# Side-chain edits in a minibinder against a Serpentinicella BadM/Rrf2 regulator

The binder covers a largely polar surface of a BadM/Rrf2 family transcriptional regulator from Serpentinicella, spanning helices, strands and the loops beside them. All structures and binding outcomes here are computed, and none comes from an experiment.

Target sequence: MSGIINLSEMVTLGLHSMVLIANKEKPLLSVKEIAFSTNSSEFHLSKVLQILVKKGFIKSVRGPKGGFTLAMEPENISFYDIYTALEGPVNIKKCPISCNNCAFQSCIFANVLEKLNDELIQFLQTQKLNEFLR

Starting minibinder, 79 residues: GNREEIIEEFKAKYKKEKPKYGVNDIEDILYGFLIWYDNEYGDDDDREEIFELLIELAEEFGFDYDEDEVRDALRDFLN

Predicted starting complex, target first:
């Protein structure tokens, strides 16, 4: 899907990877298996997974039979937690120009940019990983 | 295995995939190599050998690096 608003490739990969790991039928899901399911390179995936390991969402098991598993209960992991782990804190600008005194009597965007950001943030905050278990 | 052969094998994989994120970021190369190496060669706990491989890799890719940064990444991965 294309449009004006898109999540980053890192966030998109991170969210899909977390759902795959949460739904695995095996004890561990390998980087190769996740890369195949997400149609991504193992390099992009390796960076994303290591961030998620460092943040405590998943843990890594070493070795040729190694892979990843959840380190937290899925009901304790929101999509917003994953987003901020990968992108850092959200900084919402109410005005793209960021001026101190607006020259206009009313906002030419009718505050739609702020409303869209708030709606997306609320979606990410309300979606828990357990909502996608099978 | 031979260090040169290991580095060439990884470089072939890297060129084939040419990652979008962190193409010039040494940290991306370090973690990409560490996960790959661990999957290919198993429970190799020779930290000095792996460190030497990471240094050779950074030099091959032409990255400026801090040896303490490389050692920290290796420590984090192995723990």
């Amino acid at each position: 899907m294309s449009g004006i608003i898109n999540l980053s490739e890192m966030v998109t990969l991170g969210l899909h990877s977390m759902v795959l790991i949460a739904n695995k039928e095996k004890p561990l899901l390998s980087v190769k298996e996740i890369a195949f399911s997400t149609n991504s390179s193992e390099f992009h995936l390796s960076k994303v997974l290591q961030i998620l390991v460092k943040k405590g969402f998943i843990k890594s098991v070493r070795g040729p039979k190694g892979g990843f598993t959840l380190a937290m209960e899925p009901e304790n992991i929101s999509f917003y937690d994953i987003y901020t782990a990968l992108e850092g804190p959200v900084n919402i600008k109410k005005c793209p120009i960021s001026c101190n005194n607006c020259a206009f009597q009313s906002c030419i965007f009718a505050n739609v940019l702020e409303k869209l950001n708030d709606e997306l943030i609320q979606f990410l905050q309300t979606q828990k990983l357990n909502e996608f278990l099978r | 295995g031979n260090r040169e052969e290991i580095i060439e094998e990884f470089k072939a994989k890297y060129k084939k995939e040419k990652p979008k994120y962190g193409v010039n970021d040494i940290e991306d190369i370090l973690y990409g190599f560490l996960i790959w190496y661990d999957n290919e060669y198993g429970d190799d706990d020779d930290r000095e050998e792996i460190f030497e491989l990471l240094i050779e890799l950074a030099e091959e890719f032409g990255f400026d690096y801090d040896e303490d940064e490389v050692r920290d990444a290796l420590r984090d991965f192995l723990n």

On the target, a loop of N39, S40 and S41 leads into a helix bearing E42, F43, H44, S46, K47, Q50, V53 and K54. The site also includes helical V31, strand residues S60 and F68, and the loop of R62, G63 and P64. Each round edits the best design so far and is compared with it.

## Round 1: D to S at position 28 and D to N at position 76

The predicted outcome of these edits for engagement of the target is a large improvement. The starting design has no reliable placement, whereas S28 in binder helix 2 now rests against target F43 and H44, and N76 in helix 4 meets target K54. Each edit removes a negative charge, but their contributions cannot be separated here. Both are carried forward.

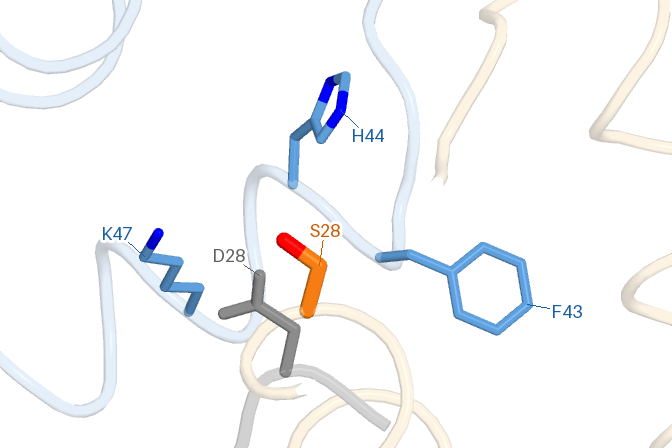
D to S at position 28 near target F43, H44 and K47, with the old side chain gray, the new one orange and target residues blue. Dashes in these pictures mark polar contacts in a single prediction; the discussion ignores those that don't recur across predictions.

## Round 2: F to Y at position 10 and K to N at position 20

This pair of helix 1 edits is likely a large setback. Y10 contacts target F43 as F10 does, but N20 lacks the lysine's marginal contact with target N39. Binder E17 also loses its hydrogen bond to target S41, which may matter, although neither edit can be singled out. Both are dropped.

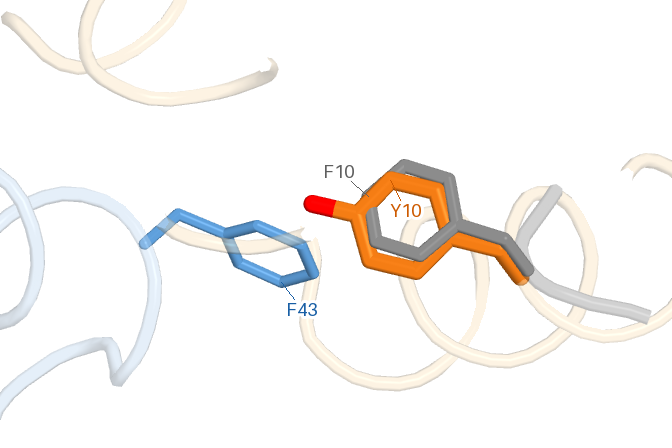
F to Y at position 10, beside target F43.

## Round 3: E to I at position 17

Our model suggests that this edit greatly hinders recognition of the target. E17, in helix 1, contacts target F43 and hydrogen-bonds to target S41, despite the nearby negative charge of target E42. Isoleucine retains only the F43 contact. The hydrogen bond appears to be worth more than relief from repulsion, and E17 stays.

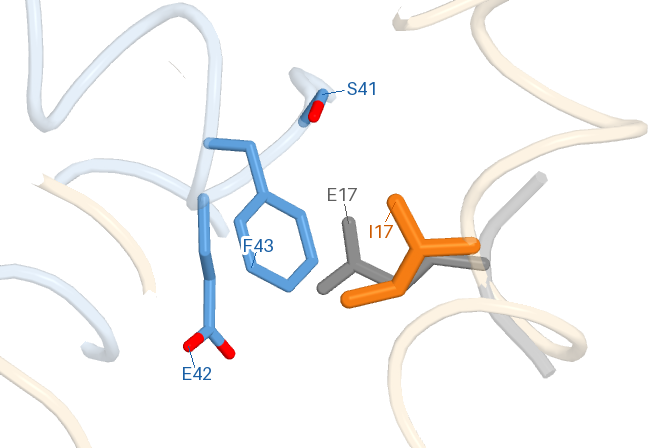
E to I at position 17, with target S41, E42 and F43.

## Round 4: Y to F at position 14

The variant with this helix 1 edit probably binds the target less well. Either ring lies against target F43, so the contacts do not explain the cost of removing the hydroxyl. Y14 is retained.

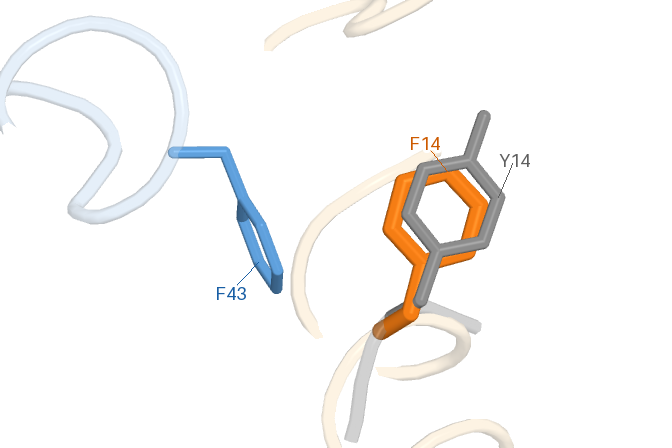
Y to F at position 14, beside target F43.

## Round 5: F to A at position 10

The predicted outcome of this edit is essentially no change. Alanine gives up the contact between helix 1 position 10 and target F43, while binder I29 gains one with the same ring. This substitute contact may explain why the large side chain is dispensable. The best design so far keeps F10.

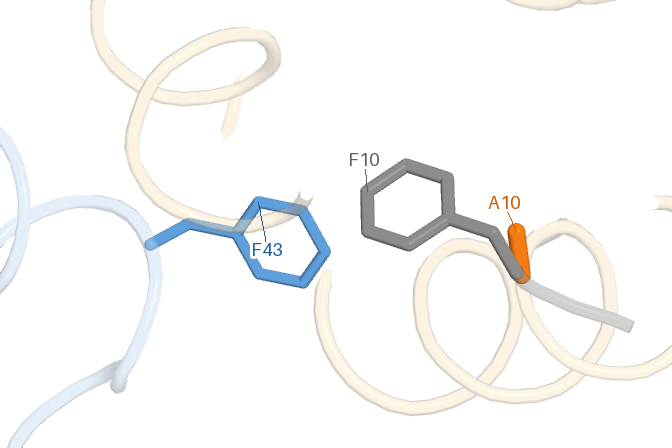
F to A at position 10, next to target F43.

## Round 6: I to Y at position 35

This edit is likely an improvement. I35, in helix 2, touches target V31 and S46. Tyrosine preserves those contacts, reaches target F68 and hydrogen-bonds to target Q50, so a long aromatic side chain with a polar tip seems to suit this mixed patch. New hydrogen bonds also link binder Y21 to target N39 and the backbone of binder N76 to Q50. Y35 is carried forward.

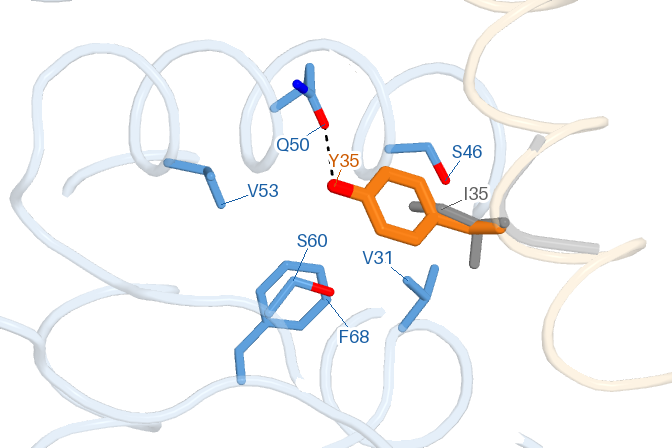
I to Y at position 35, among target V31, S46, Q50, V53, S60 and F68.

## Round 7: S to D at position 28

Our model suggests that restoring the original aspartate strongly hinders recognition. It exchanges the serine's contact with target F43 for a hydrogen bond to target H44 and a salt bridge with target K47. Meanwhile, binder Y21 leaves target N39 and S41 and touches target E9. The attractive local pairing may come at the expense of the fit along helix 1. S28 stays.

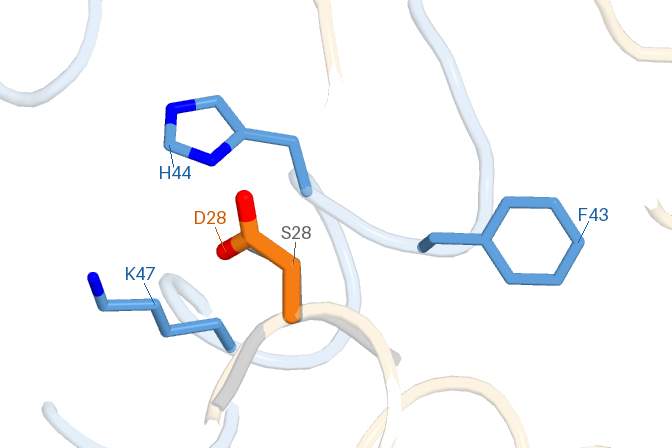
S to D at position 28, with target F43, H44 and K47.

## Round 8: S to D at position 28 and F to Y at position 77

This double variant probably binds much less well. D28 keeps the contact with target F43 and hydrogen-bonds to target H44, while Y77 in helix 4 only grazes target Q50 and R62, as F77 does. Binder E27 loses its salt bridge with target K47, and binder N76 leaves target K54. Aspartate alone is already costly, so the tyrosine's share is unclear. Neither edit is kept.

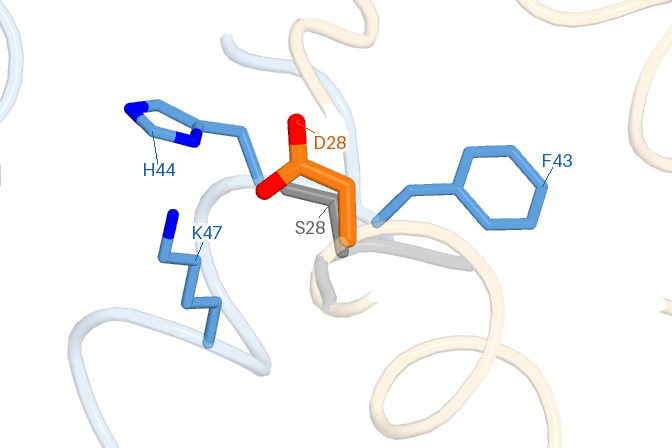
S to D at position 28, shown with target F43, H44 and K47.

## Round 9: S to D at position 28 and E to D at position 56

The computed outcome of this pair is a large loss. Position 56, in helix 3, has no persistent target contact with either side chain. D28 trades target F43 for H44 and K47, while binder E27 loses its bridge to K47 and binder Y21 leaves target S41. The neighboring carboxylates may compete for one lysine, and the result resembles that of D28 alone. Both edits are dropped.

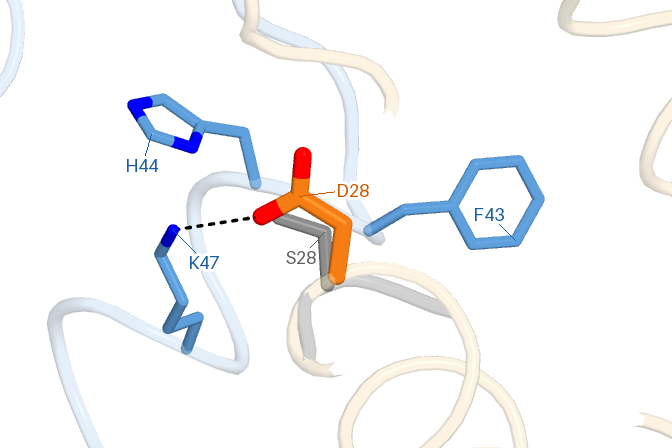
S to D at position 28, near target F43, H44 and K47.

## Round 10: S to L at position 28

This edit is likely a major setback. Leucine touches target F43 as serine does, but helix 1 contacts rearrange: binder P19, K20 and Y21 reach target F43, E9 and H44, respectively. The hydrogen bonds from binder E17 to target S41 and from Y21 to target N39 disappear. Since both a charged and a hydrophobic replacement fare poorly, small size is plausibly what favors S28, which remains.

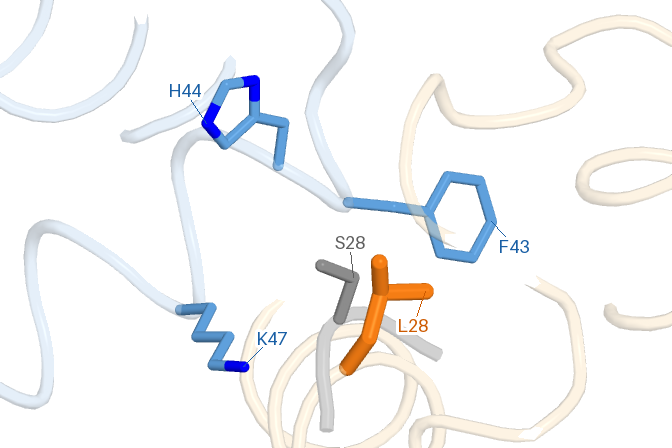
S to L at position 28, with target F43, H44 and K47.

## Round 11: F to Y at position 77

Our model suggests that this edit on its own hinders recognition. F77 brushes target Q50 and R62, whereas tyrosine sits more firmly against R62 alone. These contacts offer no clear reason for the decline. F77 is retained.

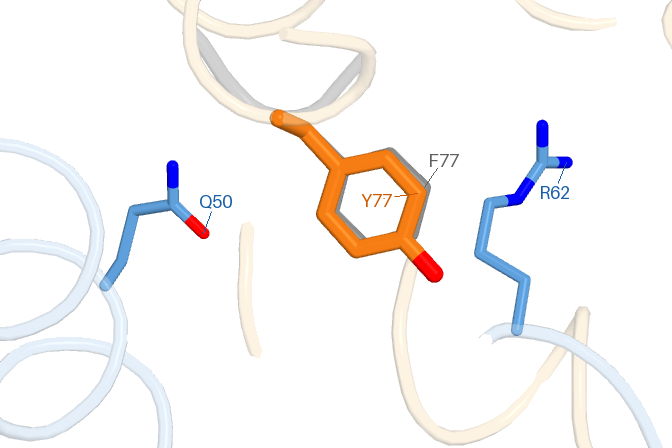
F to Y at position 77, near target Q50 and R62.

## Round 12: Y to D at position 35 and D to G at position 44

This variant probably binds far less well. D35 touches only target V31, giving up S46, F68 and the hydrogen bond to Q50. In a binder loop, G44 lacks the backbone hydrogen bond that D44 makes to target R62. Binder N76 also loses target Q50 and K54, and binder K13 approaches the like-charged target K32. A shorter side chain and a more flexible loop could both contribute, and neither edit is kept.

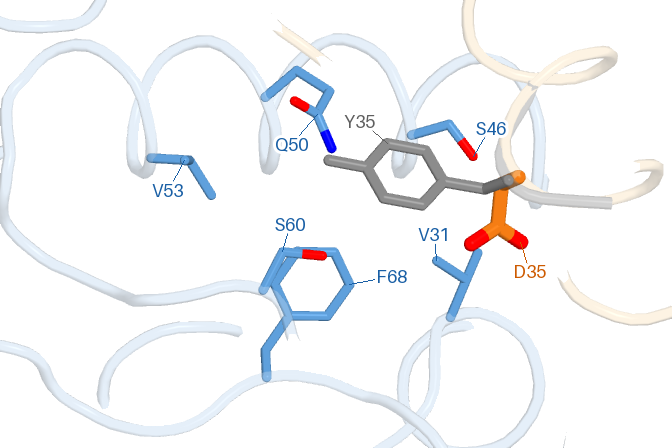
Y to D at position 35, among target V31, S46, Q50, V53, S60 and F68.

## Round 13: D to Q at position 38 and F to L at position 77

The predicted outcome of these edits is a large loss. D38, in helix 2, forms a salt bridge with target R62 and a hydrogen bond to the target G63 backbone. Neutral glutamine still touches R62 but bonds instead to target S60 and the V61 backbone. L77 remains peripheral, and hydrogen bonds from binder Y21 to target N39 and from binder N76 to target Q50 vanish. The missing charge is a plausible cause, though it is not isolated. Both edits are dropped.

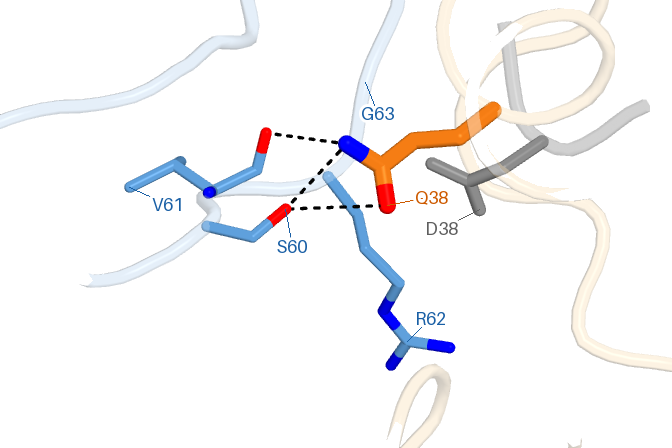
D to Q at position 38, with target S60, V61, R62 and G63.

## Round 14: F to L at position 77 and L to R at position 78

This pair of helix 4 edits is likely a large setback. L77 only skims target Q50. L78 has a faint contact with target R62, and arginine presses a second positive charge against it. Binder Y21, Y31 and D38 also lose interactions with target N39, K47 and G63, respectively. Repulsion may contribute, but L77 could share responsibility. Neither edit is kept.

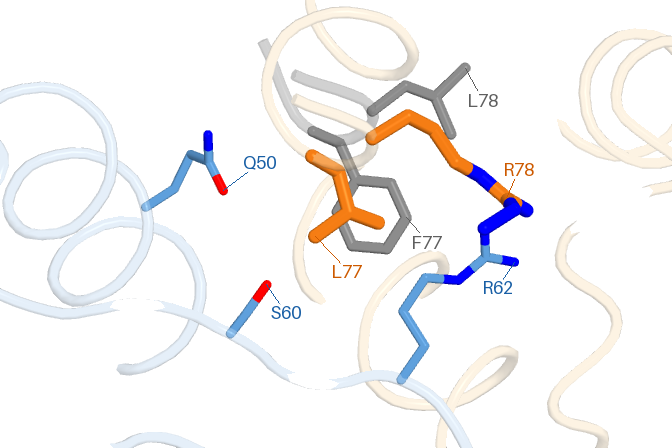
L to R at position 78 and F to L at position 77, near target Q50, S60 and R62.

## Round 15: Y to T at position 21 and N to I at position 39

Our model suggests that these edits greatly hinder recognition. Y21, in helix 1, lies along target N39, S40 and S41 and hydrogen-bonds to N39. The shorter threonine reaches only S41, and binder E17 loses its hydrogen bond to that serine. Binder position 39, in helix 2, grazes target G63 and P64 with either side chain, which points tentatively to position 21 as the cause. Both edits are dropped.

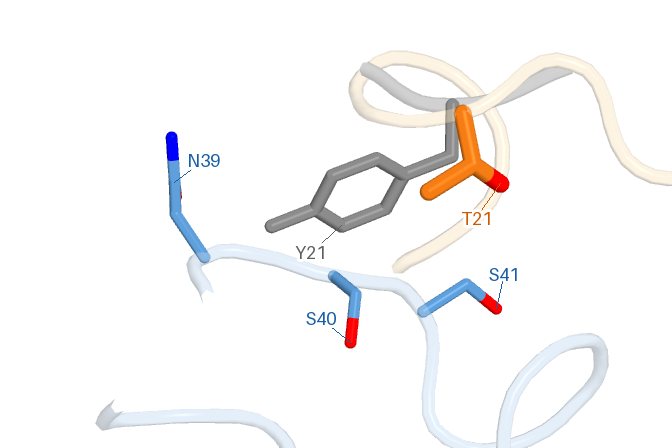
Y to T at position 21, beside target N39, S40 and S41.

## Round 16: Y to I at position 21

This variant probably binds much less well. Isoleucine holds none of the tyrosine's contacts with the target loop. Binder E17 again loses its hydrogen bond to target S41, and binder N76 leaves target K54. As with threonine, a short branched side chain seems unable to replace the ring's reach and hydrogen bonding. Y21 stays.

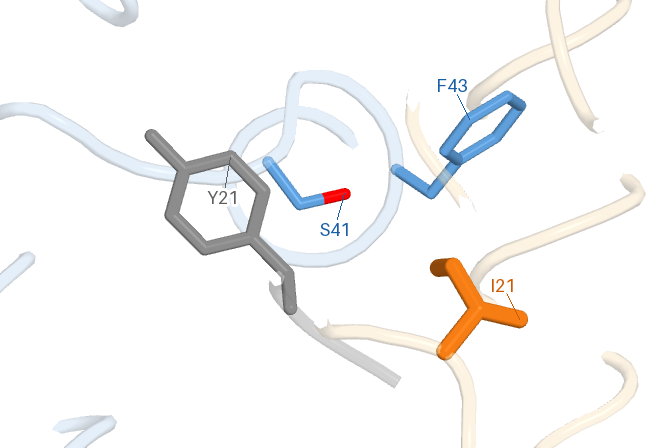
Y to I at position 21 with target S41 and F43, the old binder laid onto the new pose.

## The resulting design and what the target favors

The best design overall comes from round 6 and carries S28, Y35 and N76. It has a confidently modelled interface and is predicted to bind far better than the start.

Final sequence: GNREEIIEEFKAKYKKEKPKYGVNDIESILYGFLYWYDNEYGDDDDREEIFELLIELAEEFGFDYDEDEVRDALRNFLN

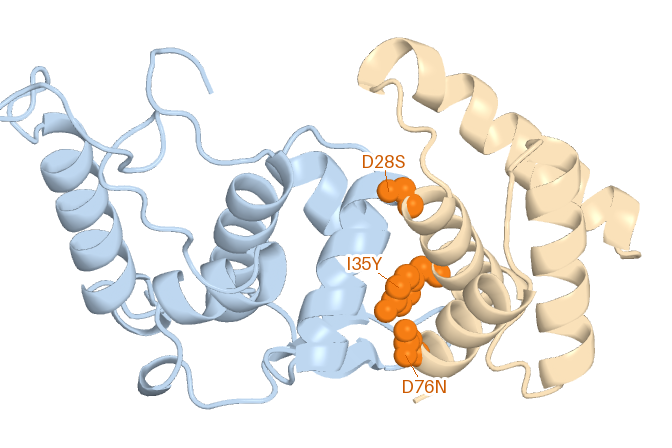
The final complex, with the target pale blue, the binder pale orange and side chains that differ from the start as orange spheres.

The predictions favor a binder that surrounds target F43, with tyrosine at position 14 and a small serine at 28, while the ring at 10 is dispensable. Binder E17 and Y21 supply hydrogen bonds to target S41 and N39. Tyrosine at 35 spans target V31, S46, Q50 and F68, and binder Y31 and N76 extend coverage along the target helix from S46 to K54.

Complementary charges complete the modelled interface: binder K13 pairs with target E42, binder D25 and E27 with target K47, and binder D38 and D45 with target R62. Most of these pairings are not tested individually.

The predictions disfavor aspartate or leucine at 28, isoleucine at 17 or 21, phenylalanine at 14 and tyrosine at 77. Paired edits also suggest caution about shortening Y35, neutralizing D38 or placing a positive charge beside target R62. A new local contact tends not to help when the binder loses its hydrogen bonds to the target loop from N39 to S41.